Shaping a helical minibinder against Streptomyces chorismate mutase

This site on Streptomyces chorismate mutase mixes greasy leucine and methionine side chains with arginines and glutamates. A binder has to cover the nonpolar surface without stranding the charges around it. All structures and binding outcomes here come from computation, and none has been measured.

Target sequence: MPDPTTTNPTPSATPSPAADTTGARTPEAAELIGGARERIDALDERIIGLVQERMAVSAAVQRARMTSGGRRIHLSRENEILGHYREALGRPGTALAMTLLELSRGRA

Starting binder: DRRRRRRREFRRRLRRYYYRFRELVYDDDDDEFDGAVQIFFFILDDYGQGRARRRIARAFRRRDKLAILDIVLDLYRRAA

In silico complex, binder last:
Amino acid sequence: MPDPTTTNPTPSATPSPAADTTGARTPEAAELIGGARERIDALDERIIGLVQERMAVSAAVQRARMTSGGRRIHLSRENEILGHYREALGRPGTALAMTLLELSRGRA
Amino acid sequence: DRRRRRRREFRRRLRRYYYRFRELVYDDDDDEFDGAVQIFFFILDDYGQGRARRRIARAFRRRDKLAILDIVLDLYRRAA
Repeated sequence: MPDPTTTNPTPSATPSPAADTTGARTPEAAELIGGARERIDALDERIIGLVQERMAVSAAVQRARMTSGGRRIHLSRENEILGHYREALGRPGTALAMTLLELSRGRA
Repeated sequence: DRRRRRRREFRRRLRRYYYRFRELVYDDDDDEFDGAVQIFFFILDDYGQGRARRRIARAFRRRDKLAILDIVLDLYRRAA
């Protein structure tokens, strides 16, 4: 029986024996994992959008700071941001926040 | 390869804050200086640099800004 999961989906709702795409060994688990993956993908799109919005707001703040007298980024403020992420997400949260700051300010 | 990439990341993150920190040693802006030291603690924790962290913490209690700068510079050069 042909298996359409390697290229394009067919109109069939039949559970696919391509369990390798989910790693599940039963149709029931494969369906749950597939649904969760769809939810995760949607969350990732929202996260990416929020990061892009954060970058735009940060750029506007940087422009305002430069226009008013060229004041440098305040390290006490960056420390507050790092601390906030650390409190919310633990040590991986600190690493995430450092990446967000790098995306917003660029590298030295 | 993975070790080399992690070392490059460590060096990059130190560099991002090092030059501003060097300026702060002479500016007497205590809030910005304290913020910078805390950022170095976050970096050192992430990269397993407990000995350097303890050395900086001791220098910070003494308010020895130049000692802290020397420790960070040494870390930066050794990560090259």

The starting binder's first helix faces target Leu75, Met98, Glu102 and Arg105, while its second reaches from target His74 across Leu82 to Thr94. Each variant is built on and compared with the template, meaning the best design so far. Replacements are always in the binder, and every residue mentioned from position 71 upward is the target's.

Phe42Lys is predicted to bind far worse. The binder's phenyl ring rests against target Leu82, Arg86 and Thr94, whereas the lysine variant cannot be placed reliably. Giving up a flat nonpolar surface and putting a positive charge beside Arg86 probably both hurt.

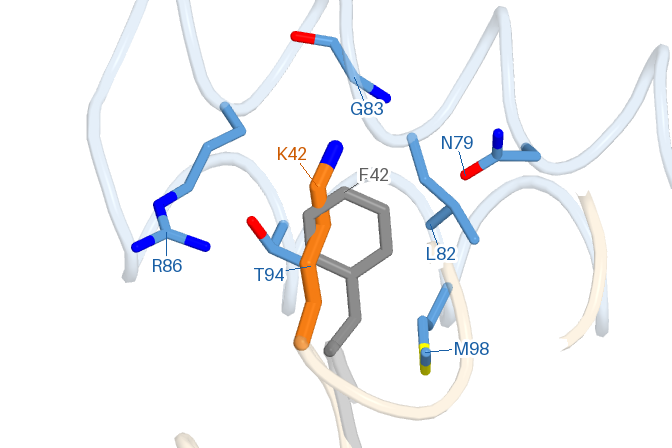
Phe42Lys, overlaid on the template's pose near target Leu82, Arg86 and Thr94, with the old side chain gray, the new one orange and target residues blue. These views use one predicted model apiece and draw its polar contacts as dashes; the discussion ignores those that don't recur across predictions.

With Arg13Leu + Glu32Ala, predicted affinity is much lower. Binder Arg13 lies along target Met98, hydrogen-bonds to Thr99 and pairs with Glu102, while Glu32 hydrogen-bonds to Ser76 and the backbone of Leu75 and Ser76. Neither new side chain can make such bonds, and no dependable binding mode emerges, though the blame cannot be divided.

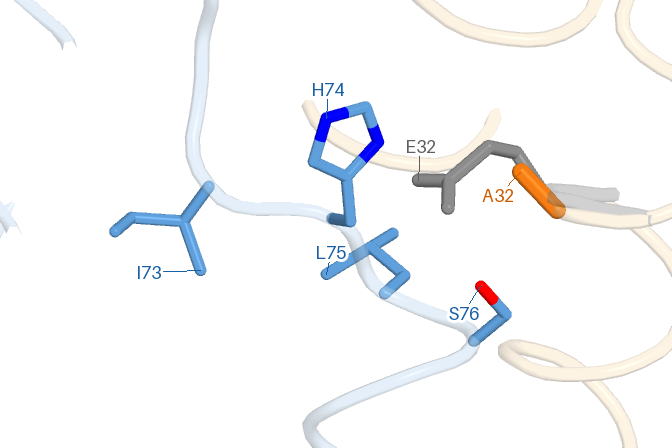
Glu32Ala, overlaid on the template's pose near target His74, Leu75 and Ser76.

Arg20Ala + Phe42Tyr is expected to enhance affinity greatly. Ala20 touches target Ile73 as well as Leu75, and Tyr42 keeps the ring's contacts with Leu82, Arg86 and Thr94. Binder Leu24 and Ala36 also meet Leu75, although Ile39 leaves it and Arg16 trades Leu101 and Glu102 for Ile73. Removing a long charged chain may let the nonpolar patch seat better, but neither replacement is isolated. Both enter the template.

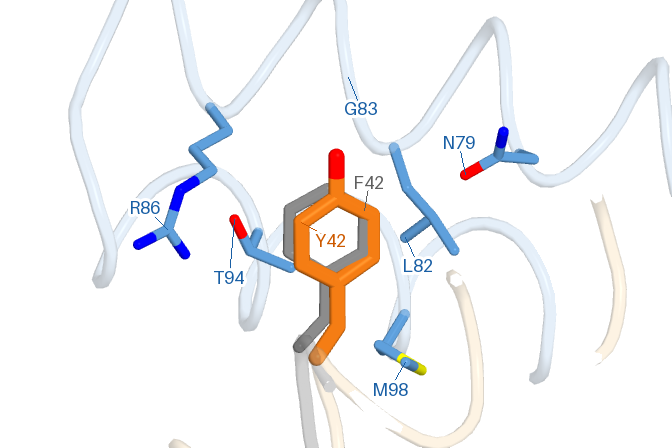
Phe42Tyr beside target Leu82, Arg86 and Thr94.

Leu24Ile ranks worse. Either isomer touches target Leu75, and binder Ile39 regains that contact, but Ala20 loses Ile73 and Glu32 no longer nestles against His74 and Leu75. Branching closer to the backbone may nudge these neighbors out of position, so Leu24 stays.

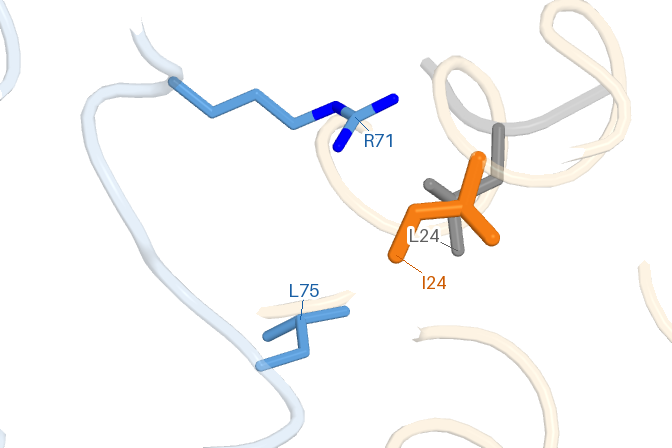
Leu24Ile with target Arg71 and Leu75.

The modelled interface deteriorates with Tyr42Gln. Where the ring presses on target Leu82, Arg86 and Thr94, glutamine only grazes Arg86, Thr94 and Met98. A flexible amide seems a poor substitute for a broad aromatic face.

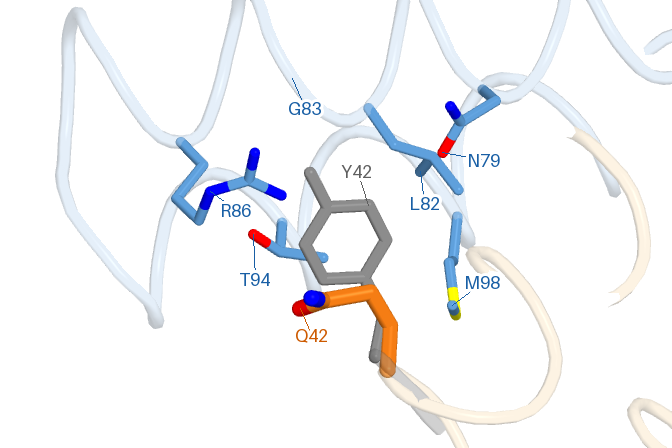
Tyr42Gln among target Leu82, Arg86, Thr94 and Met98.

Asp31Glu + Ile39Tyr is expected to reduce affinity sharply. Binder position 31 hardly reaches target Ser76 in either form. Tyr39 keeps isoleucine's contacts with Glu78, Asn79 and Leu82, adding Leu75 and hydrogen bonds to Glu78 and Asn79. However, binder Tyr17 loses its bond to Glu78, Arg13 its bond to Thr99, and Leu24 its contact with Leu75. The larger ring may be gaining at its neighbors' expense, though it is not tested alone.

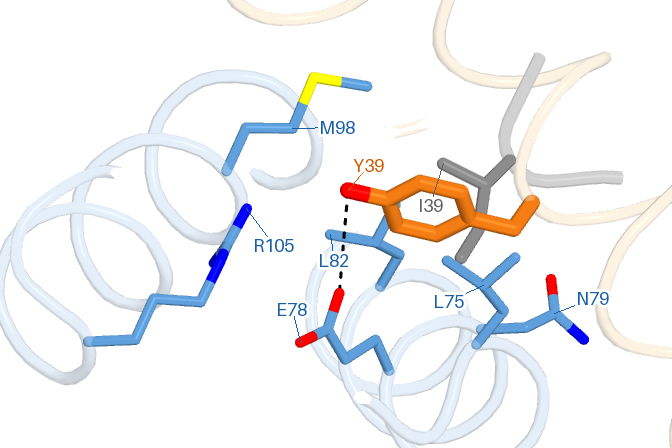
Ile39Tyr near target Leu75, Glu78, Asn79 and Leu82.

Predicted affinity is far lower for Arg13Gln + Tyr42Leu. The pair removes the charge that complements target Glu102 and the ring over Leu82, Arg86 and Thr94, and the binder finds no convincing position. Either loss could be responsible.

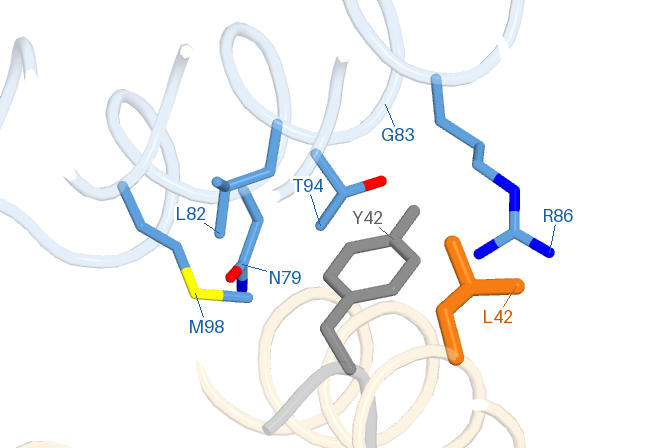
Tyr42Leu near target Leu82, Arg86 and Thr94.

Ala36Gly is predicted to bind better. Alanine's methyl group sits against target Leu75, which glycine only brushes. Binder Ile39 now reaches Leu75 and Tyr17 reaches Met98, while Leu24 loses Leu75 and Glu32 loses a hydrogen bond to His74. Glycine usually costs helix stability, but the extra room may let larger side chains settle. Gly36 joins the template.

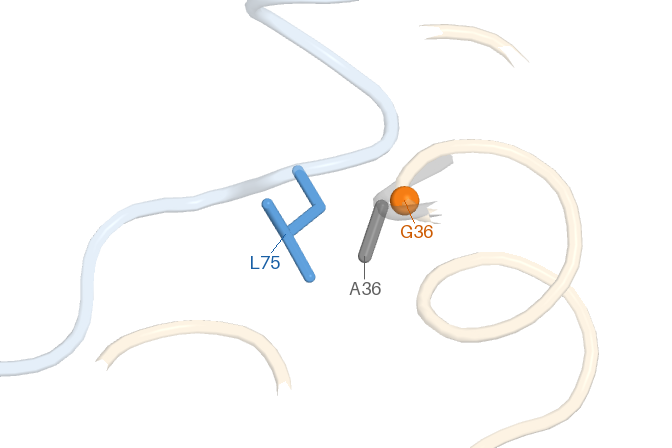
Ala36Gly next to target Leu75.

Asp1Ser + Ile56Val ranks about the same. Neither the binder's first residue nor position 56 in its third helix has a lasting target contact, before or after. The template is unchanged.

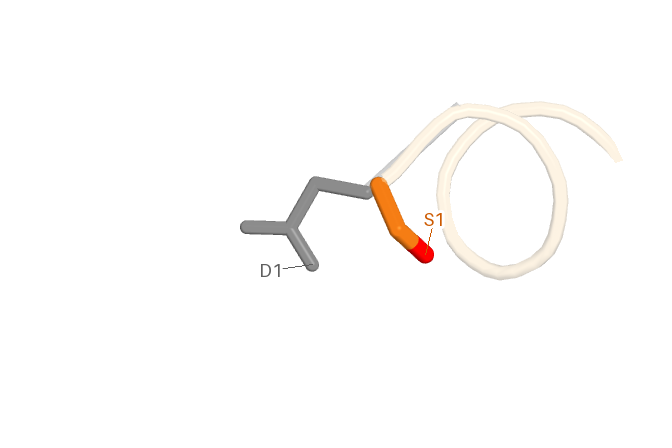
Asp1Ser, with no target residue close enough to be drawn.

Arg15Leu leaves predicted affinity essentially level. This position is in the binder's first helix, but neither side chain engages the target consistently, so the added nonpolar surface apparently has nothing to cover. Arg15 stays.

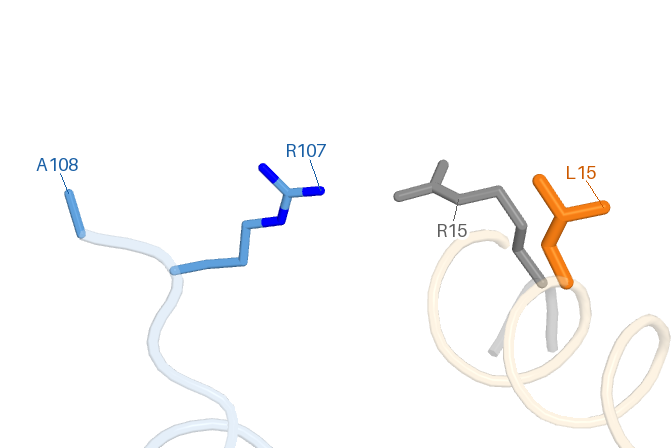
Arg15Leu with target Arg107 and Ala108.

For Ala20Tyr + Glu23Asp, the modelled interface deteriorates badly. Tyr20 touches target Ile73 and Leu75 just as alanine does, while binder Arg16 loses Ile73. Position 23 has no persistent contact with either acid. Crowding by the ring is plausible, but the contacts do not explain so large a drop.

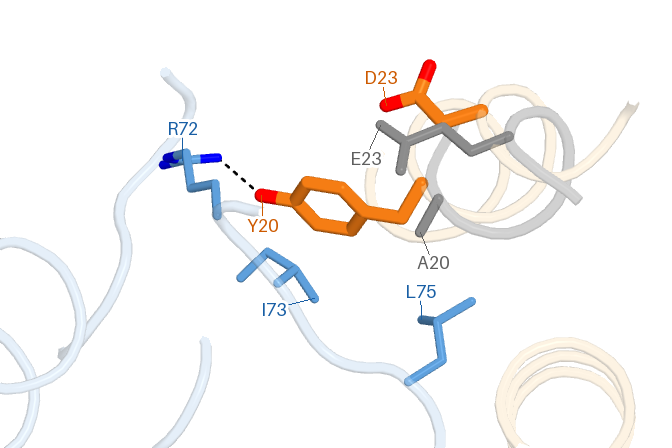
Ala20Tyr + Glu23Asp near target Arg72, Ile73 and Leu75.

On its own, Arg13Gln is expected to reduce affinity. Arginine's contacts with target Met98, Thr99 and Glu102 dwindle to a light touch on Met98 and Glu102, and binder Tyr17 loses Met98. New salt bridges from binder Glu23 and Glu32 to target Arg71 do not compensate. Both length and charge seem useful at position 13. The drop is milder than with Arg13Gln + Tyr42Leu, suggesting that Leu42 also hurt, although the template has since changed.

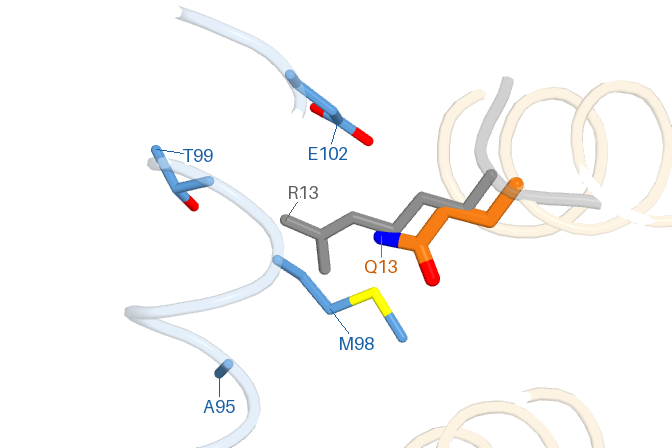
Arg13Gln with target Met98, Thr99 and Glu102.

Ile39Val + Ile43Trp ranks far worse. In the template, Ile39 fits among target Leu75, Glu78, Asn79 and Leu82, and Ile43 meets Met98. The variant has no trustworthy docked structure. Valine could leave a gap and tryptophan could be too bulky, but their effects cannot be separated.

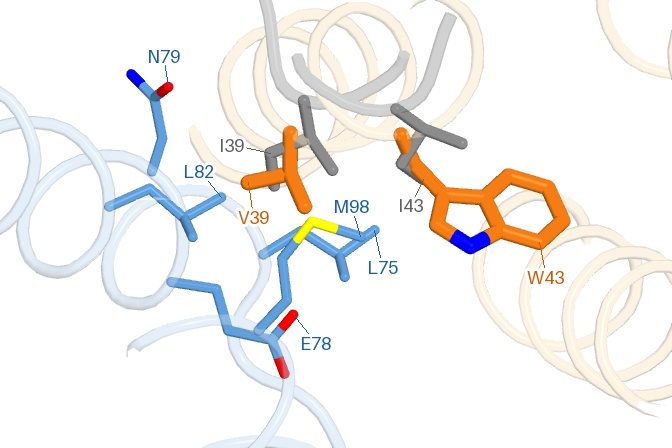
Ile39Val + Ile43Trp near target Leu75, Leu82 and Met98.

Asp45Glu makes no appreciable difference to predicted affinity. The longer acid keeps a backbone hydrogen bond with target Arg91, lies against that residue and adds salt bridges to Arg86 and Arg91. Such pairs may barely repay the cost of shedding water. The template keeps Asp45 at this step.

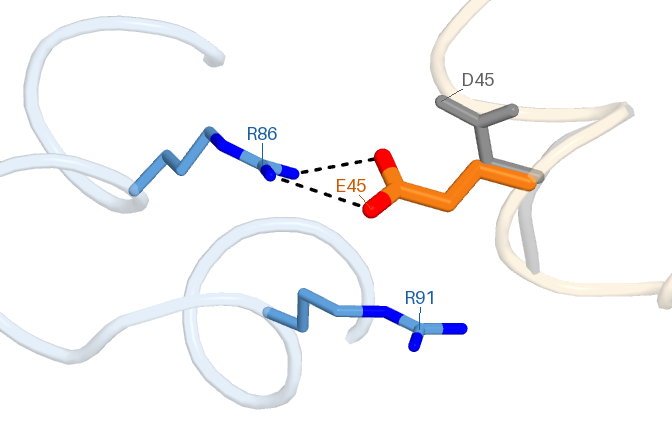
Asp45Glu with target Arg86 and Arg91.

Predicted affinity is higher with Arg16Val + Asp45Glu. Binder Arg16 touches target Ile73 and pairs with Glu78, but also sits against the like-charged Arg105. Valine only skims Ile73 and Arg105. Binder Tyr17 gains a hydrogen bond to Arg105, Glu23 pairs with Arg71 and Glu32 bonds to His74 again, while Arg13 loses its bond to Thr99. Glu45 bridges Arg86 and Arg91 as before. Since Asp45Glu alone is neutral, Arg16Val likely drives the gain, perhaps by relieving repulsion. Both are carried forward.

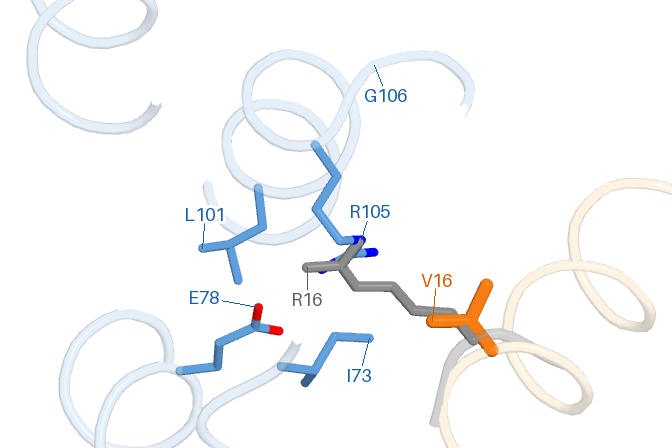
Arg16Val near target Ile73, Glu78 and Arg105.

Glu23Arg + Gly36Glu is predicted to bind much worse. The first replacement turns a salt bridge with target Arg71 into a potential repulsion, and the second puts a long acid in the space beside Leu75. No reliable complex is obtained, and either could be the cause.

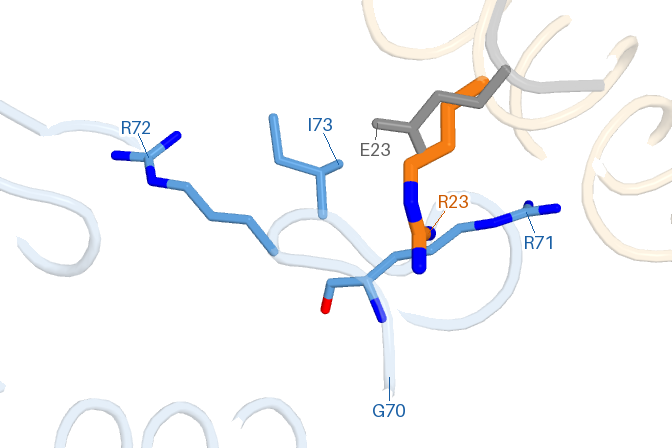
Glu23Arg, overlaid on the template's pose near target Arg71, Arg72 and Ile73.

Tyr42Glu is expected to reduce affinity severely. Glutamate pairs with target Arg86 and still touches Thr94, but Leu82 loses its cover and binder Glu45 loses its own bridge to Arg86. The ring is apparently traded for an ion pair that merely displaces another.

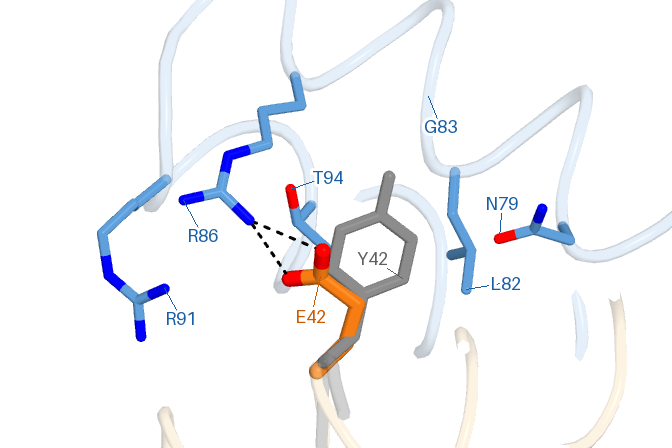
Tyr42Glu among target Leu82, Arg86, Arg91 and Thr94.

The best design overall carries Arg16Val + Arg20Ala + Ala36Gly + Phe42Tyr + Asp45Glu. It ranks far better than the start, and its interface is predicted with confidence.

Final binder: DRRRRRRREFRRRLRVYYYAFRELVYDDDDDEFDGGVQIFFYILEDYGQGRARRRIARAFRRRDKLAILDIVLDLYRRAA

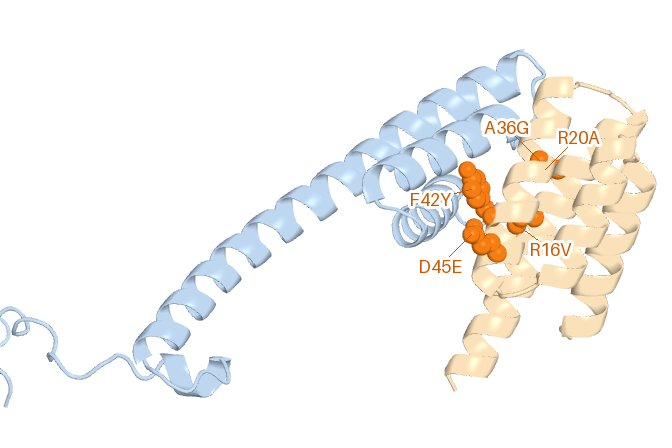
The final complex, with the target pale blue, the binder pale orange and side chains that differ from the start as orange spheres.

The predictions favor a close-fitting nonpolar center. Binder position 42 wants an aromatic ring over target Leu82, Arg86 and Thr94, with lysine, glutamine and glutamate all faring worse. Ile39 and Ile43 cover Leu75, Leu82 and Met98, and Tyr17 spans Leu75 and Met98 while bonding to Glu78 and Arg105. Near Ile73 and Leu75, the models prefer glycine at 36, leucine over isoleucine at 24 and, on evidence from paired replacements, alanine at 20.

Around that center, they favor arginine at binder position 13 facing target Glu102, which Arg12 also pairs with, and uncharged valine at 16 beside Arg105. The final model has Glu32 bonding to the His74 to Ser76 stretch, Glu23 and Asp27 pairing with Arg71, and Glu45 with Arg86 and Arg91, though that last gain is neutral by itself. The things to avoid are positive charge beside the target's arginines, added bulk around Leu75 and Met98, and new polar contacts bought at the cost of nonpolar fit.